Target, the flagellar basal-body rod protein FlgB from Parvularcula: MLPNPSLLGLASAMARHAGHVHAVTADNVARADMRGAKAKEAARFGDALRGEPLQAKESRNPISLDSQLVRMAQNAGRHDAAITVWTKTLDLMRLAAGSPR

Starting minibinder: DIDELVKEFEEAIDNLTEPEQIISILELFSKSFGEASPELGEDLFKLLAVAVKELTGASGREEAIKILKETAKEKKRIIEEYRRRQ

Folding the sequences together gives this model.
Amino acid sequence: MLPNPSLLGLASAMARHAGHVHAVTADNVARADMRGAKAKEAARFGDALRGEPLQAKESRNPISLDSQLVRMAQNAGRHDAAITVWTKTLDLMRLAAGSPR
Amino acid sequence: DIDELVKEFEEAIDNLTEPEQIISILELFSKSFGEASPELGEDLFKLLAVAVKELTGASGREEAIKILKETAKEKKRIIEEYRRRQ
Repeated sequence: MLPNPSLLGLASAMARHAGHVHAVTADNVARADMRGAKAKEAARFGDALRGEPLQAKESRNPISLDSQLVRMAQNAGRHDAAITVWTKTLDLMRLAAGSPR
Repeated sequence: DIDELVKEFEEAIDNLTEPEQIISILELFSKSFGEASPELGEDLFKLLAVAVKELTGASGREEAIKILKETAKEKKRIIEEYRRRQ
């Protein structure tokens, strides 16, 4: 059963997970030319949401450079979205705190 | 149960009277992440990001309500699309 996060907690978890995914995909890309190299798989977002340490696992799959590049691009969007939620939530909190005036 | 969370979100929008309620309404949206699969959760997070961004630019209660109602419609559309594919 997954927790019910606050907006800031959710954004923090997504940013942390996006950083982890970036590191994993960058490592796979760096190893894509190595004969016999296997793709590492990122931890799941649920682990980040629960505050768990994020650890990559080696899979049995060979590295697909095209797949890793697509994943990297998609992940950049996830990181950007996390930053947006974080910063704009703080802005909304500031606006709400000033509203009675 | 995710359908009930959407209903609570929509009802909170209908009762919006004060700007400080916007955060608590968005927290109702966030409860869906406890019920969502990873794929659905990713799409809902992107929607949340758009909604929060638009709300910081809203010029009043009526615009905030419009943005939240559009968000609720899109949330339902995304959930329905996910169910058709699963």

The site joins the target's N-terminal stretch (Pro3 to His17), a patch from Arg44 to Arg50, and a helical face from Arg78 to Ala96. The binder meets it with helices 2 and 3. All structures and binding outcomes here are computed predictions, not measurements.

Each variant adds substitutions to the template, the best design so far. Substituted positions are always the binder's.

## Variant 1

K31E with K53G: probably a much worse binder. In the template, Lys31 rests against target Asn4 and Lys53 against target Lys88. The variant has no reliable pose, but reversing one charge and placing flexible glycine in a helix could both be costly.

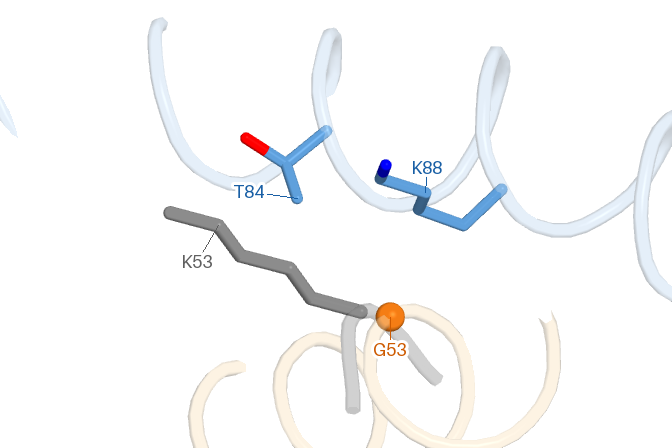
K53G beside target Thr84 and Lys88, with the old side chain in gray, the new in orange and target residues in blue. Here and below, any dashes link polar atoms that lie close in one sampled model; some don't hold up in repeat predictions, and the text doesn't count them.

## Variant 2

The L26Q, P38A variant is predicted to bind far worse than the template. Leu26 packs against target Leu7, while Pro38 only grazes target Arg44. No convincing complex emerges; polar glutamine may be a poor partner for leucine.

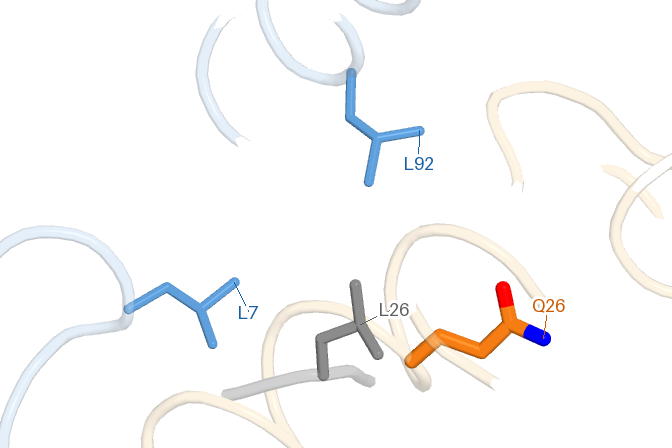
L26Q overlaid on the template's pose, near target Leu7 and Leu92.

## Variant 3

With I23D and K53Y, predicted target engagement falls sharply. Ile23 sits among target Leu7, Leu92 and Met93, where burying a charge would be expensive. Tyr53 also replaces the lysine touching target Lys88, and the uncertain pose leaves either explanation open.

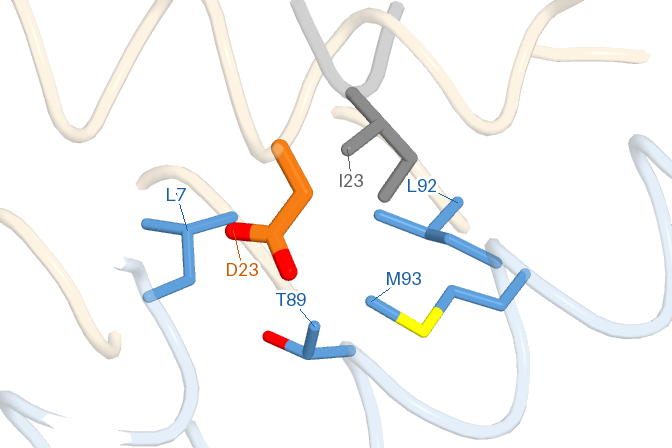
I23D overlaid on the template's pose, among target Leu7, Thr89, Leu92 and Met93.

## Variant 4

Relative to the template, G41A and T56S make a better predicted binder. Ala41 brushes target Phe45, where glycine had no steady contact, and alanine generally stabilizes helices. Ser56 keeps threonine's contacts with target Lys88 and Leu92, and binder Ile22 now reaches Leu92 too. Both substitutions enter the template.

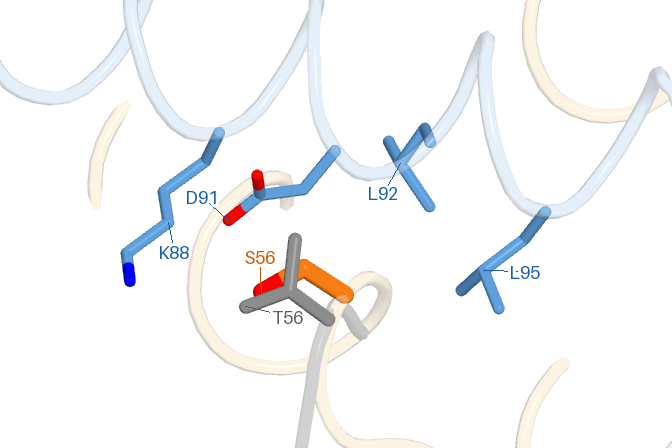
T56S near target Lys88, Asp91, Leu92 and Leu95.

## Variant 5

The modelled interaction suffers with I22A and G34F. Gly34 hardly reaches target Leu49, whereas Phe34 packs against Leu2, Pro5 and Leu49. Ala22, however, loses isoleucine's contact with target Leu92. That loss may outweigh the gain, or the ring may fit awkwardly.

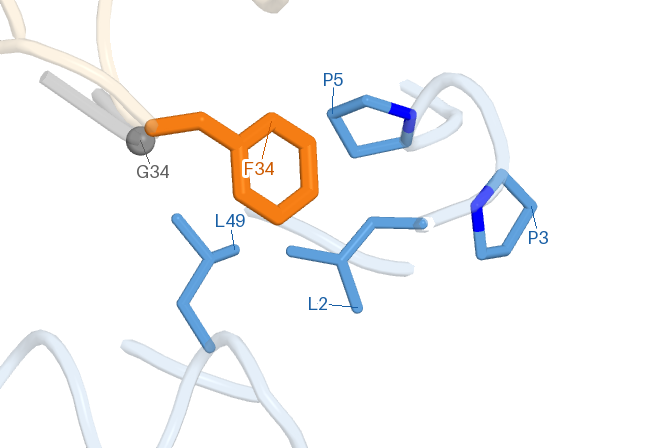
G34F beside target Leu2, Pro3, Pro5 and Leu49.

## Variant 6

I23F with E42L: probably a worse binder. Phe23 keeps target Leu7 and Met93 but trades Leu92 for Thr89, and binder Leu55 also loses Leu92. Leu42 adds contacts with target Met14 and Phe45, yet cannot pair with Arg78's charge as glutamate can. Extra hydrophobic contact apparently fails to compensate.

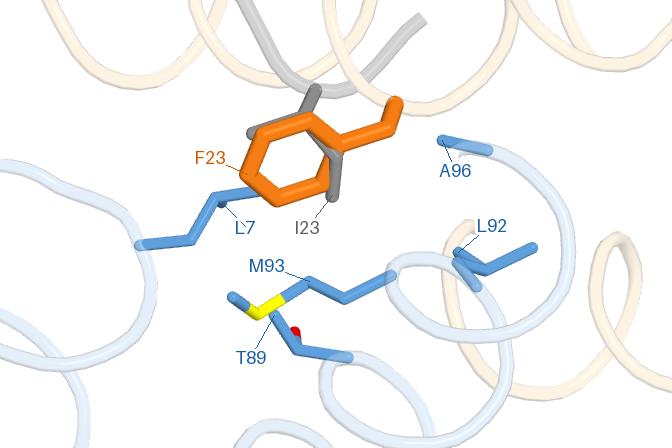
I23F among target Leu7, Thr89, Leu92, Met93 and Ala96.

## Variant 7

The E20W, L26Y variant is expected to bind far worse than the template. Glu20 lies against target Ala96 and Leu26 against target Leu7. Two aromatic rings may crowd these contacts, though the pose is too uncertain to tell.

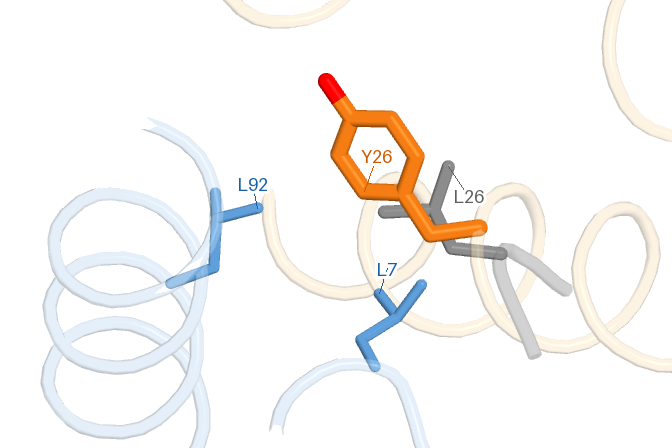
L26Y near target Leu7 and Leu92.

## Variant 8

F45M and A49I greatly reduce predicted engagement. Binder Phe45 spans target Leu10, Met14, Ala81, Ala82 and Val85, while Ala49 meets Ala81. Without a dependable pose, one can only infer that methionine replaces the flat ring poorly or that isoleucine lacks room.

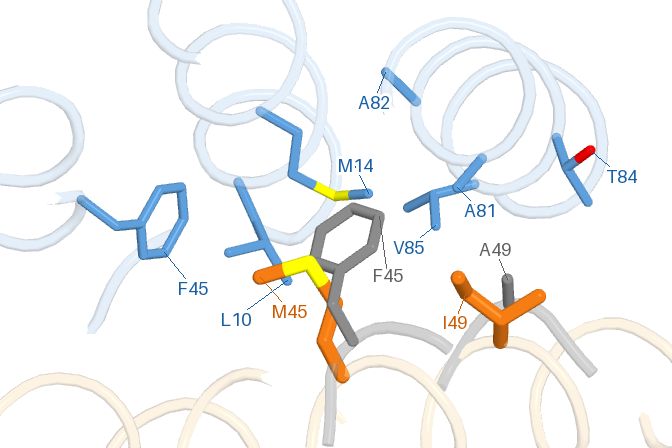
F45M and A49I among target Leu10, Met14, Phe45, Ala81, Ala82, Thr84 and Val85.

## Variant 9

Compared with the template, G34S and Y82H improve predicted binding. Position 34 shifts from glancing contact with target Leu49 to equally light contact with Leu2 and Pro3. Position 82, in helix 4, has no steady target contact before or after. These contacts do not explain the gain. Both substitutions are carried forward.

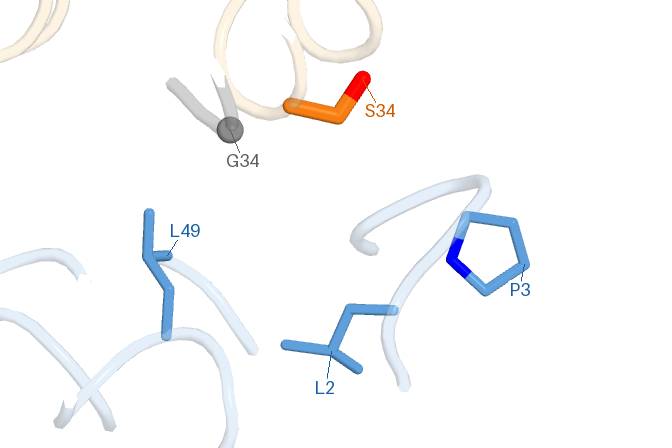
G34S beside target Leu2, Pro3 and Leu49.

## Variant 10

The computed interaction suffers badly with S30I and S56Y. Ser30 lies lightly against target Pro5, Leu7 and Leu10, and Ser56 packs against Lys88 and Leu92. No trustworthy pose results, perhaps because one or both spaces only admit small side chains.

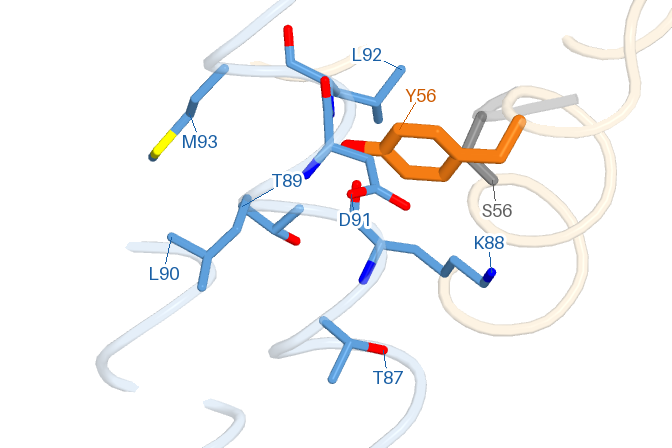
S56Y overlaid on the template's pose, beside target Thr87 through Met93.

## Variant 11

I23L with S30W: probably a much worse binder. Ile23 contacts target Leu92 and Met93, and leucine changes its shape but not its size. Tryptophan is a drastic enlargement beside target Pro5, Leu7 and Leu10. With no reliable pose, crowding at 30 is plausible but unproven.

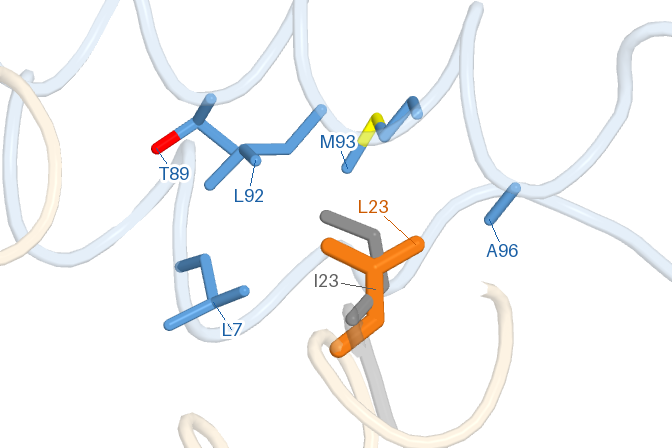
I23L among target Leu7, Thr89, Leu92, Met93 and Ala96.

## Variant 12

The A49L, V52W variant is modelled as a far poorer binder than the template. Ala49 and Val52 lie against target Ala81 and Lys88, respectively. The placement becomes uncertain, possibly because larger side chains hold the helices apart.

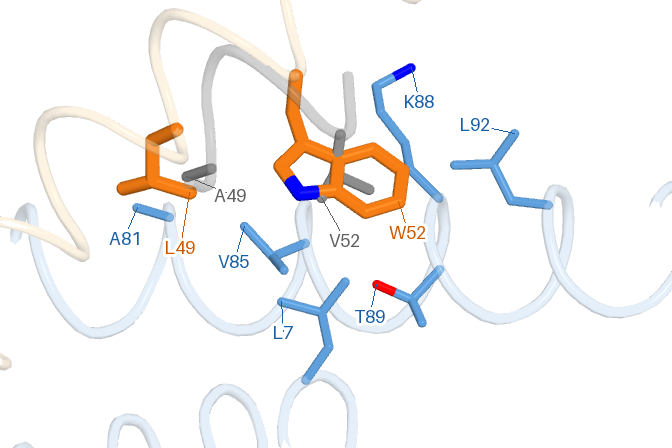
V52W and A49L near target Leu7, Ala81, Val85, Lys88, Thr89 and Leu92.

## Variant 13

With I23V and P38D, predicted engagement improves. The smaller Val23 retains target Leu92 and Met93. Where proline only grazed target Arg44, Asp38 packs against it, forms a salt bridge with it and hydrogen-bonds to the backbone of target Gly46. Binder Glu42 also gains contact with target Phe45. The new polar bonds are an attractive explanation, though Val23 may contribute. This becomes the template.

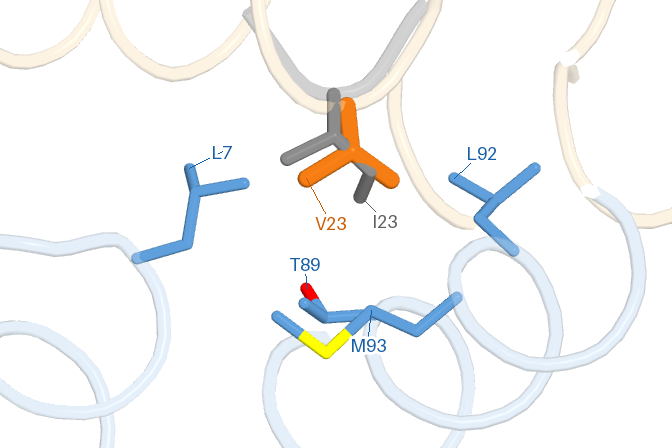
I23V among target Leu7, Thr89, Leu92 and Met93.

## Variant 14

Relative to the template, S30A and S56T give a roughly equivalent predicted binder. Ala30 gives up serine's hydrogen bond to the target Pro5 backbone, keeping only light contacts. Thr56 retains target Lys88 and Leu92, while binder Val52 gains Thr84 and Val85. The changes may be individually mild or may cancel out. The template stays.

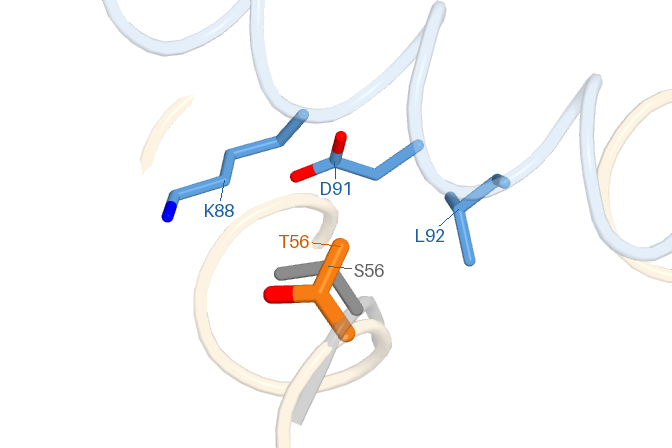
S56T near target Lys88, Asp91 and Leu92.

## Variant 15

The predicted interaction deteriorates greatly with K31R and F45L. Arg31 touches target Asn4 more than lysine did, but Leu45 loses Leu10, Ala11 and Val85, keeping Met14, Ala81 and Ala82. Binder Asp38 loses its bonds to target Arg44 and Gly46, reaching the backbone of target Phe45 instead. Leucine seems too small to fill the ring's space, although its effect is not isolated.

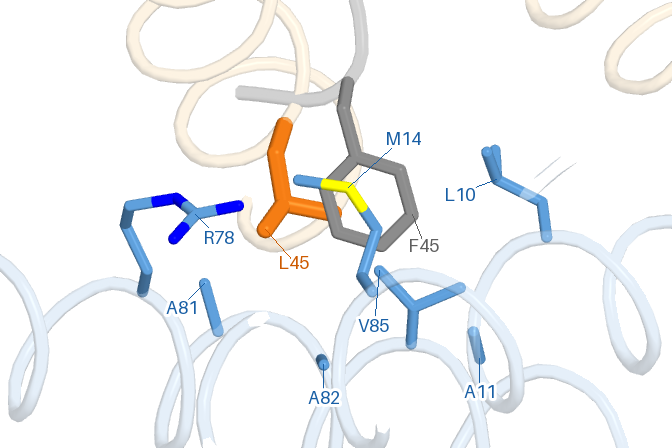
F45L among target Leu10, Ala11, Met14, Arg78, Ala81, Ala82 and Val85.

## Variant 16

E20V with I22W: probably a much worse binder. Val20 keeps glutamate's contact with target Ala96, while Trp22 meets Leu95 instead of Leu92. As in variants 5 and 6, a lost Leu92 contact accompanies the decline, suggesting that this leucine needs covering.

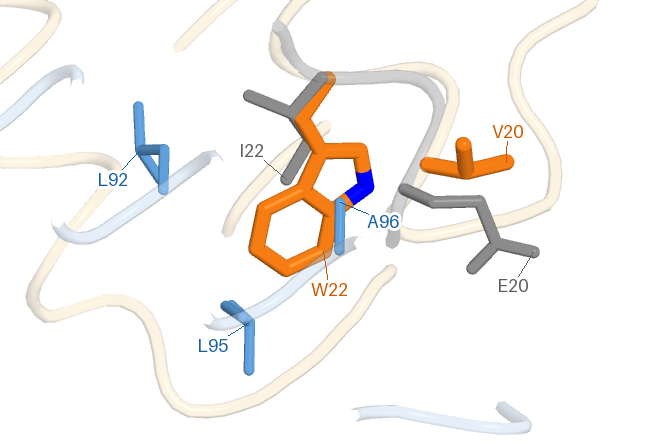
E20V and I22W beside target Leu92, Leu95 and Ala96.

## Variant 17

The K31E, S56T variant is predicted to bind far worse than the template. Glu31 loses lysine's light contact with target Asn4, and Thr56 keeps Lys88 but loses Leu92. The pose shifts, breaking binder Asp38's bonds to target Arg44 and Gly46. Since S56T was tolerated alongside S30A, and K31E also featured in variant 1's decline, glutamate is the likelier cause.

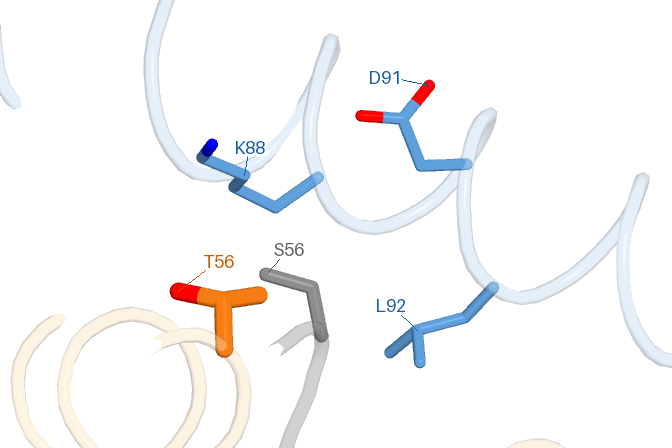
S56T beside target Lys88, Asp91 and Leu92.

## What the predictions favor

The best design is variant 13, which carries I23V, G34S, P38D, G41A, T56S and Y82H and is predicted to bind far better than the starting design.

Its sequence: DIDELVKEFEEAIDNLTEPEQIVSILELFSKSFSEASDELAEDLFKLLAVAVKELSGASGREEAIKILKETAKEKKRIIEEHRRRQ

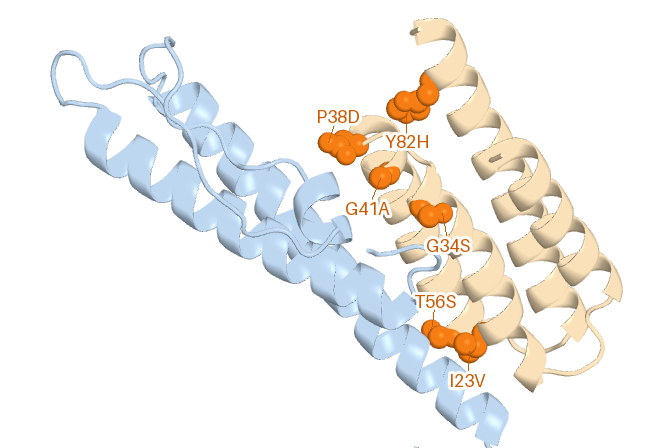
The final complex, with the target pale blue, the binder pale orange and side chains that differ from the start as orange spheres.

The predictions favor a closely fitted hydrophobic center. The binder's Phe45 ring spans target Leu10, Ala11, Met14, Ala81, Ala82 and Val85. Binder Leu26 and Leu48 cover target Leu7, while Ile22, Val23, Leu55 and Ser56 surround target Leu92. Small side chains suit binder positions 30, 34, 41, 49 and 56.

Around this center, the models favor polar partners. Binder Asp38 and Glu42 form salt bridges with target Arg44 and Arg78. Binder Glu27, Ser30 and Ser34 hydrogen-bond to the target backbone at Leu7, Pro5 and Pro3, respectively.

Because substitutions came in pairs, individual effects remain inferred. The predictions nonetheless argue against bulky residues at the small positions, aromatics at binder 22, 23 or 26, acids at 23 or 31, replacing the ring at 45, and loosening the packing on target Leu92.